# Side-chain chemistry at a minibinder interface with ribonuclease P subunit p20

The site considered here on human ribonuclease P protein subunit p20 poses a mixed chemical problem. Across its helices and strands, hydrophobic side chains lie among amides, hydroxyls and charged groups, so a binder must cover nonpolar surface without stranding polar atoms away from water.

An 89-residue helical minibinder is varied in steps, each made on and compared with the best design so far, called the reference. All structures and binding effects are computed and would need to be confirmed by experiment.

Target sequence: MAENREPRGAVEAELDPVEYTLRKRLPSRLPRRPNDIYVNMKTDFKAQLARCQKLLDGGARGQNACSEIYIHGLGLAINRAINIALQLQAGSFGSLQVAANTSTVELVDELEPETDTREPLTRIRNNSAIHIRVFRVTPK

Starting binder sequence: SKKLTAEEFIETLKKIAEIANKIAELGYYPEEYAKELVELYRKLADNPGLAEELNEKIRRIADKEKDYDKRVKKSEKLVEEIGEKFKQQ

Predicted structure:
Amino acid sequence: MAENREPRGAVEAELDPVEYTLRKRLPSRLPRRPNDIYVNMKTDFKAQLARCQKLLDGGARGQNACSEIYIHGLGLAINRAINIALQLQAGSFGSLQVAANTSTVELVDELEPETDTREPLTRIRNNSAIHIRVFRVTPK
Amino acid sequence: SKKLTAEEFIETLKKIAEIANKIAELGYYPEEYAKELVELYRKLADNPGLAEELNEKIRRIADKEKDYDKRVKKSEKLVEEIGEKFKQQ
């Protein structure tokens, strides 16, 4: 017998995190510009920071240095994006400025059941993103 | 330039932790909180290693501890630990 309106709650309790694996759909995207950095929580913080620093510094003799980079963070990656940008600025002796802009994005989560007796779920939610321009300024 | 006192540093850490706990309770990240966090982390700019330590450990607490009261207690302990590191510099 199907439960009344409450069955959804009871079914969800049985389908709690043990019963589902959250599969966030990371954008399967073509590489963006080399000065766009999309922060994630899977890659080491220092590695992402070092990549940003390398783009700003350029090669060994400064060839191909970017005058600006854009650091993007979605949801929980926002805090890491902020920390990367501010560490770059702190180590720059006043040569870098930081300009942050926020936006709201619609996310589509796909929840894959741990058992084949349940249907996959699609969850749509809004979340925030940050887009941080780190750019070189001329000393006055 | 003005340096933060230990009290000001710890208060900034507390505000960041409170926002992180609110985000964890809401299940989404309000845009106003992102704007506020930029300004709070700017206050920690002279201590970027401690700021990143706070951020990473607060995230781990939110991932592993779902009970609100226990999460708040862990966050307060973390703030105290980082505050002590600041005082020892």

## 1. R59N

Binder Arg59, in helix 3, rests against target Met41 and lies near the like charge of target Arg80. With asparagine here, the design is predicted to bind far more weakly, and the reference stands. Asn59 hydrogen-bonds to target Asn79, but the binder shifts and its Tyr29 loses contact with target Gly75 and Asn127. This rearrangement may outweigh any relief of charge repulsion.

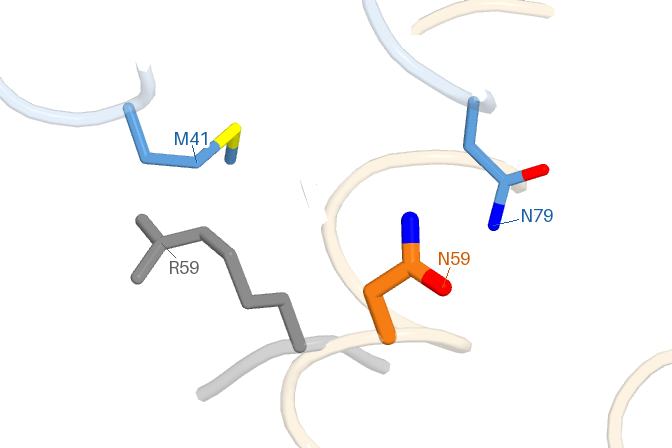
R59N, with the old side chain in gray, the new one in orange, and target Met41 and Asn79 in blue. In every panel, a dashed line is a polar contact in that particular model; some don't hold up in repeat predictions, and the text doesn't count them.

## 2. N55D

Binder Asn55, also in helix 3, hydrogen-bonds to target Asn79. The mutation is predicted to strengthen binding and enters the reference. Asp55 only grazes target Asn79, Arg80 and Asn83, so direct contacts do not explain the gain. Longer-range attraction between the carboxylate and target Arg80 is one possibility.

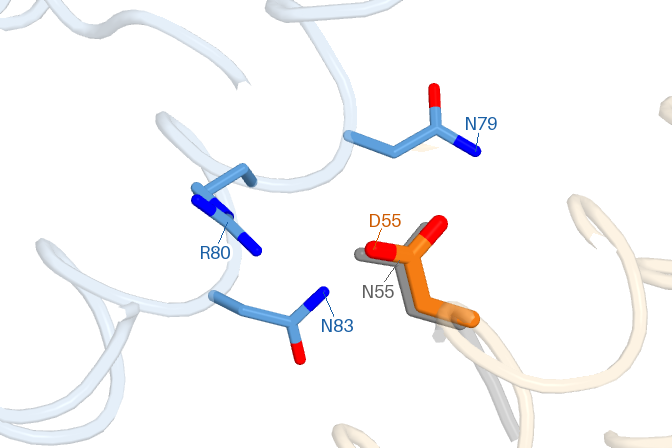
N55D beside target Asn79, Arg80 and Asn83.

## 3. Y29L

Binder Tyr29, in the loop before helix 2, lies against target Gly75 and Ile78 and hydrogen-bonds to Asn79, while its backbone bonds to target Ser128. The variant comes out far behind in the prediction and is dropped. Leu29 keeps the backbone bond and meets target Ile78, Thr102 and Ile130 in a shifted pose. Leucine probably lacks the reach and flat surface to fill the ring's place.

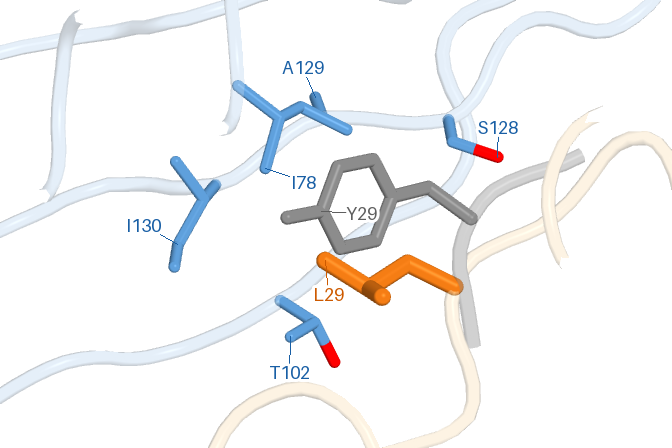
Y29L near target Ile78, Thr102, Ser128 and Ile130, with the old binder laid onto the new pose.

## 4. A34V/K35Q

In binder helix 2, Ala34 touches target Ile78 and Lys35 touches target Thr102. Together the mutations are predicted to weaken binding greatly, and neither is kept. Val34 reaches target Thr102 and Ile130, while Gln35 scarcely meets target Ala100. The binder moves, and its Glu31 loses target Thr102 and Ser103. That displacement may be the cost, but it cannot be assigned to either mutation alone.

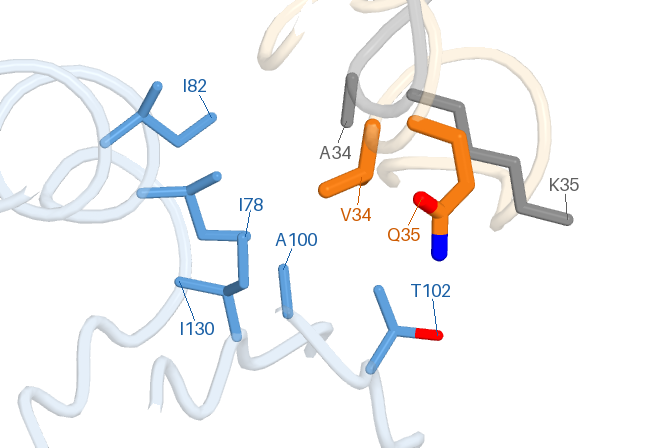
A34V/K35Q among target Ile78, Ile82, Ala100, Thr102 and Ile130.

## 5. A34K/R42M

Binder Ala34 contacts target Ile78, while Arg42, farther along helix 2, touches target Leu86 and hydrogen-bonds to the backbone of Val98. Predicted binding is about the same, so the reference stays. Lys34 contacts target Ile78 and Thr102 and bonds to Ser128 and the backbones of Ser103 and Ala129. Met42 retains only target Leu86. The new bonds may merely offset those lost and the cost of taking lysine out of water.

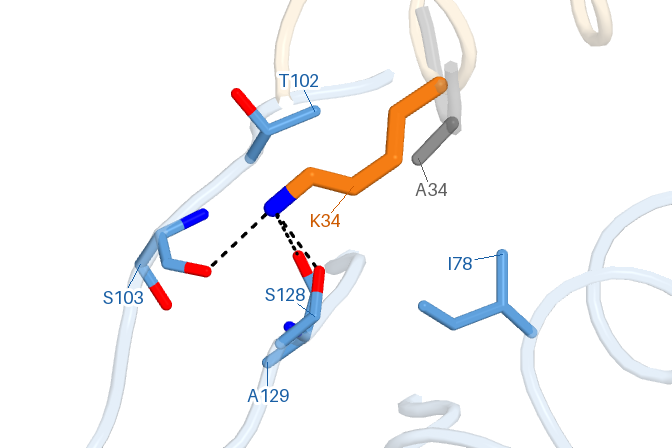
A34K with target Ile78, Thr102, Ser103, Ser128 and Ala129.

## 6. E31S/R42L

Binder Glu31, in helix 2, hydrogen-bonds to target Thr102 and Thr104, touches Ser103 and bonds through its backbone to Ser128. Binder Arg42 spans target Leu86 and Val98. The pair comes out level in the prediction and is not adopted. Ser31 keeps only the backbone bond, and Leu42 makes marginal contact. Added backbone bonds from binder Tyr29 to target Asn127 and Ser128 may compensate, or the lost bonds may be worth little.

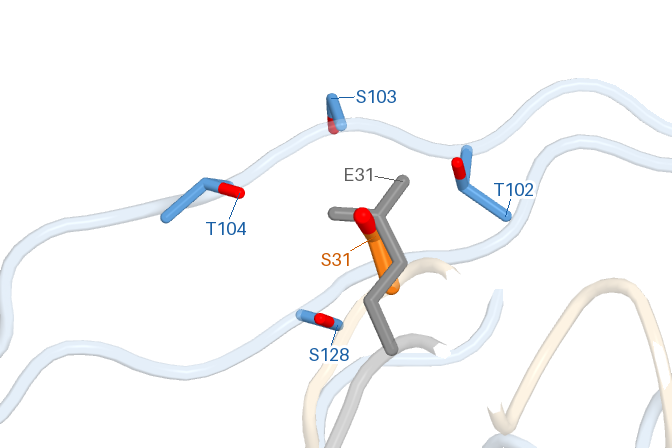
E31S with target Thr102, Ser103, Thr104 and Ser128.

## 7. R42M/D55N/I58Y

Binder Arg42 contacts target Leu86 and Val98, and binder Asp55 grazes target Asn79, Arg80 and Asn83. Ile58, in binder helix 3, has no stable target contact. This variant is predicted to bind more tightly and becomes the reference.

Met42 lies against target Leu86 and Val98, a plausible match for a flexible nonpolar chain. The restored Asn55 meets target Asn79, while Tyr58 has no lasting contact. Elsewhere, binder Glu52 gains a salt bridge to target Lys46 and a hydrogen bond to Gln87, and binder Arg59 no longer sits close to target Arg80. No single mutation can be credited.

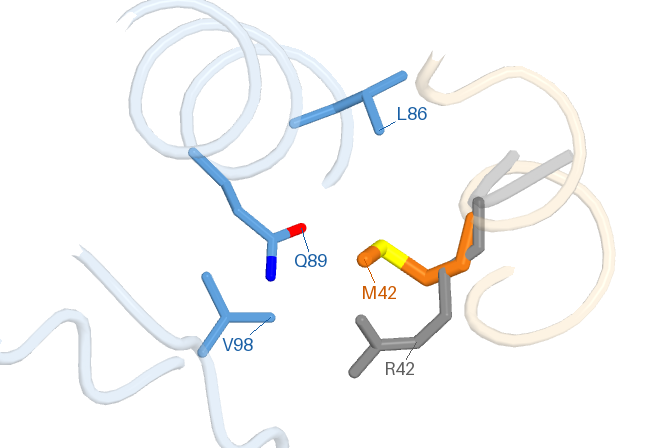
R42M beside target Leu86, Gln89 and Val98.

## 8. A45K/R59N

Ala45, in the binder loop after helix 2, brushes target Leu86 and Ala90, while binder Arg59 rests on target Met41 and Leu76. The prediction shows little change, and the reference is retained. Lys45 stays peripheral, and Asn59 hardly reaches target Met41. Given the large predicted loss in step 1, the cost of R59N seems to depend on the surrounding sequence.

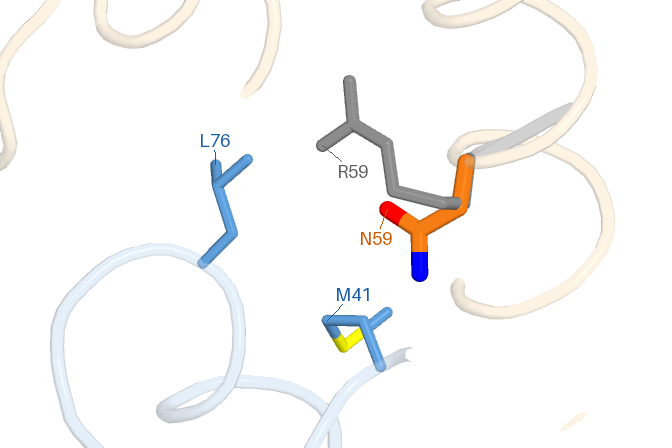
R59N with target Met41 and Leu76.

## 9. G49K/K57R/Y58H

In binder helix 3, Gly49 lightly touches target Gln87, while Lys57 and Tyr58 have no steady partner on the target. The variant is predicted to bind about as tightly and is set aside. Lys49 settles against target Gln87, Arg57 and His58 stay off the interface, and binder Glu52 loses its salt bridge. Tyrosine itself appears unnecessary at position 58, at least in this combination.

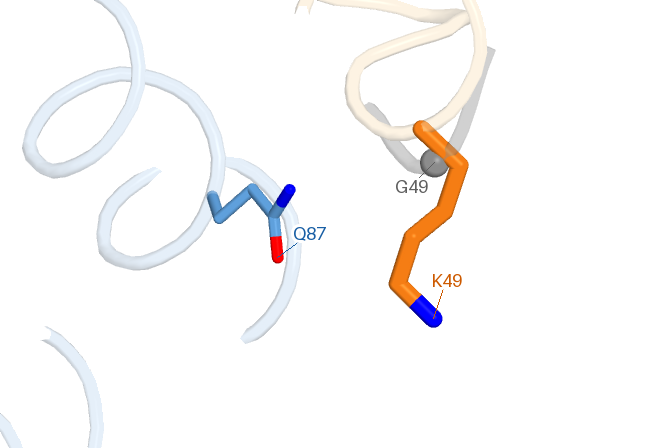
G49K beside target Gln87.

## 10. Y29L

Binder Tyr29 now covers target Gly75, Ile78 and Asn79, with hydrogen bonds to Asn79 and, through its backbone, Ser128. Leucine is again predicted to weaken binding sharply, so tyrosine stays. Leu29 adds backbone bonds to target Asn127 and Ser128 but gives up Gly75 and Asn79, and binder helix 2 loses several contacts. Extra backbone bonding apparently cannot replace the ring.

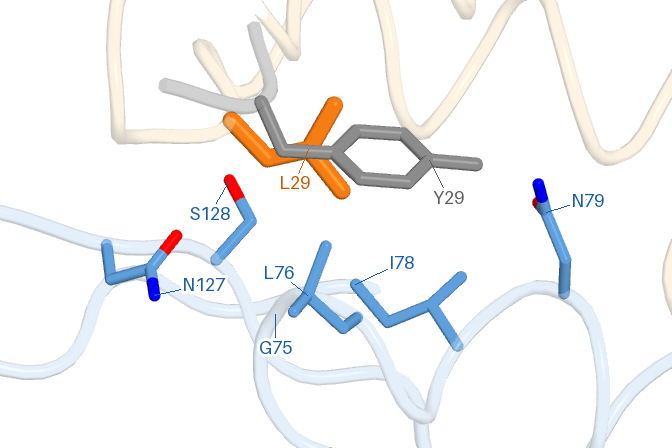
Y29L among target Gly75, Leu76, Ile78, Asn79, Asn127 and Ser128.

## 11. A20M/A34V

Ala20, in binder helix 1, has no stable target contact, and binder Ala34 touches target Ile78. The pair comes out slightly ahead in the prediction and is carried forward. Val34 contacts target Ile78, Thr102 and Ile130, while Met20 just reaches target Asn79. Binder Tyr29 trades target Asn79 for Leu76. Fuller nonpolar packing may help, but valine also features in the large predicted loss of step 4, and neither step isolates it.

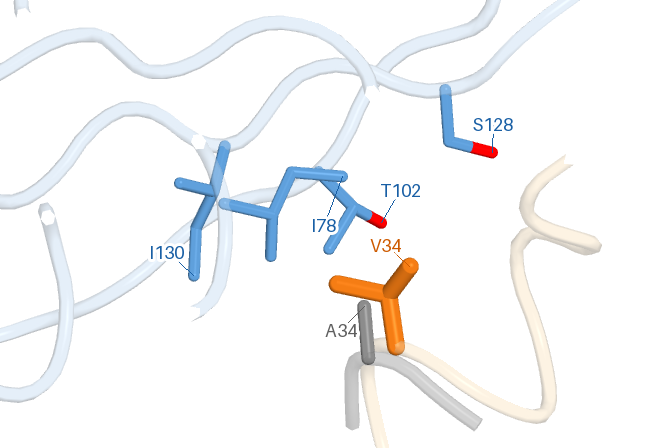
A34V with target Ile78, Thr102, Ser128 and Ile130.

## 12. Y28H/A45L/E52W

In the binder loops, Tyr28 skims target Asn126 and Asn127, and Ala45 skims target Leu86, Gln89 and Ala90. Binder Glu52, in helix 3, lies against target Phe45 and bonds through its backbone to Asn83. Predicted binding is essentially unchanged, leaving the reference in place. His28 meets target Arg8, Leu45 firms up alanine's contacts, and Trp52 keeps glutamate's partners. Hydrogen bonds lost at binder Tyr29 and Glu31 may cancel the added packing.

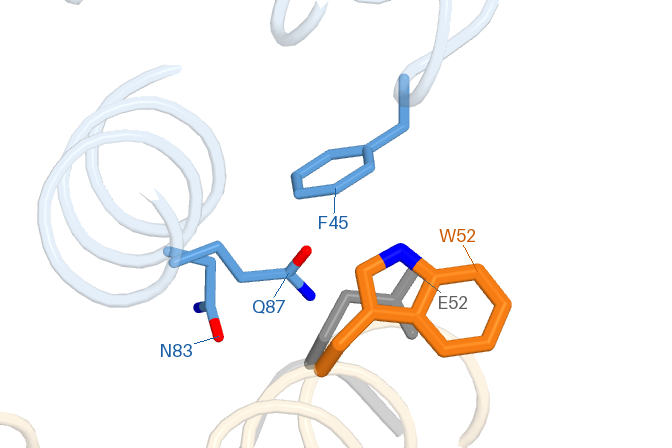
E52W near target Phe45, Asn83 and Gln87.

## 13. Y29N/K35Y/A51N

Binder Tyr29 covers target Gly75, Leu76 and Ile78, with its backbone bonded to Asn127 and Ser128. Binder Lys35 grazes target Thr102, and Ala51, in binder helix 3, grazes target Asn83 and Leu86. The variant is predicted to bind much more weakly and is discarded. Asn29 retains only target Ile78 and Ser128, Tyr35 rests on target Thr102, and Asn51 remains marginal. Loss of the ring at position 29 is the likeliest cause given steps 3 and 10, though the other mutations may contribute.

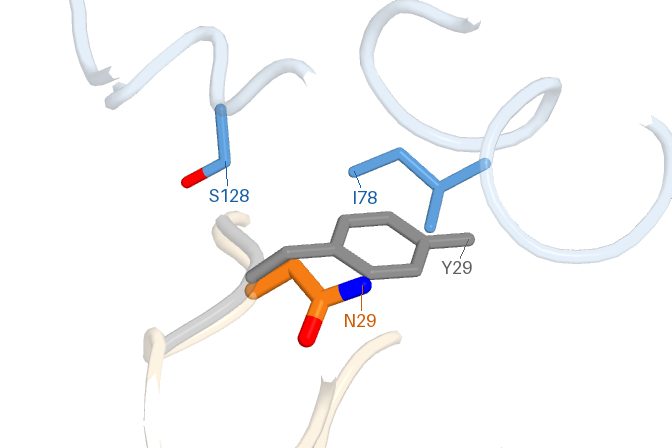
Y29N near target Ile78 and Ser128, with the old binder laid onto the new pose.

## 14. E31L

Binder Glu31 hydrogen-bonds to target Thr102 and Thr104 and lies along Ser103. Leucine comes out neither ahead nor behind in the prediction, and glutamate is kept. Leu31 still touches target Thr102 and Ser103 and preserves the backbone bond to Ser128. As in step 6, the carboxylate seems dispensable, perhaps because water serves the threonine hydroxyls equally well.

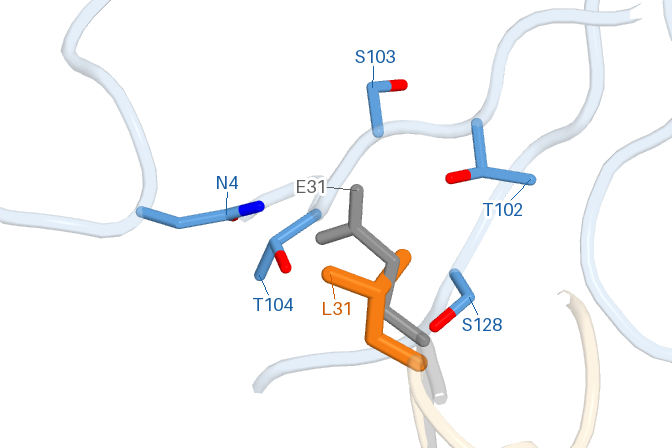
E31L with target Asn4, Thr102, Ser103, Thr104 and Ser128.

## 15. V38E/E52M

Val38, in binder helix 2, sits against target Ile82 and Ala100, while binder Glu52 contacts target Phe45 and Asn83. The mutations are predicted to leave binding much as it is and are not retained. Glu38 touches target Ala100 and Ile130, and Met52 lies against target Phe45 and Asn83 with its backbone bond intact. Glutamate's methylene groups may partly stand in for valine, or the two mutations may offset each other.

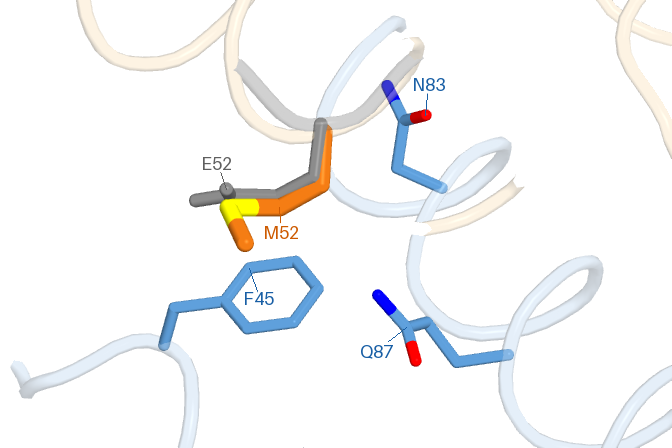
E52M beside target Phe45, Asn83 and Gln87.

## The resulting design and the preferences of the site

The best design is the reference from step 11, which differs from the start by A20M/A34V/R42M/I58Y. It is predicted to bind far more tightly than the start, and its interface is modelled with confidence.

Final binder sequence: SKKLTAEEFIETLKKIAEIMNKIAELGYYPEEYVKELVELYMKLADNPGLAEELNEKYRRIADKEKDYDKRVKKSEKLVEEIGEKFKQQ

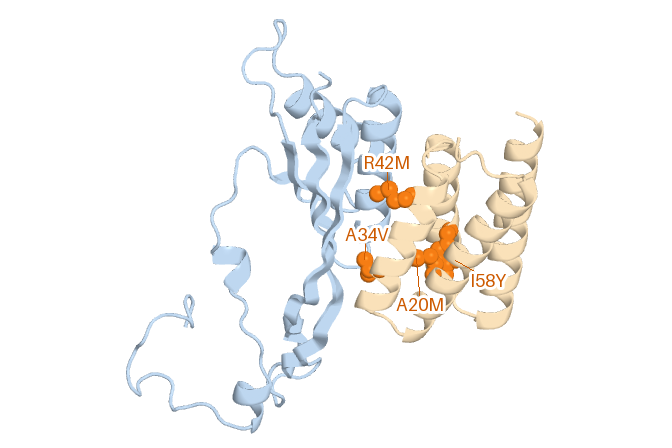
The whole final complex, with the target in pale blue, the binder in pale orange and side chains that differ from the start as orange spheres.

The predictions most clearly favor tyrosine at binder position 29, lying over target Gly75, Leu76 and Ile78 with its backbone bonded to Asn127 and Ser128. Its shape probably matters more than its hydrogen bond to target Asn79, which the best design lacks.

Along helix 2, the favored binder offers a largely nonpolar face: Val34 against target Ile78 and Ile130, Val38 against target Ile82 and Ala100, Tyr41 along the target helix from Asn79 to Leu86, and Met42 against target Leu86 and Val98. These residues are supported as a combination, since none is tested alone. In helix 3, binder Pro48 rests on target Gln87 and Ala90, binder Asn55 bonds to target Asn79, and binder Glu56 pairs with target Arg80. Aspartate also suits position 55. Positions 31 and 52 accept quite different side chains while keeping their backbone bonds.

The predictions argue against leucine or asparagine at binder position 29, and for caution with R59N and A34V/K35Q, whose large losses accompany a shift of the whole binder. Extra contacts at binder positions 28, 45 and 49 bring no predicted gain in the combinations tried, so preserving the fit of Tyr29 takes priority over enlarging the interface.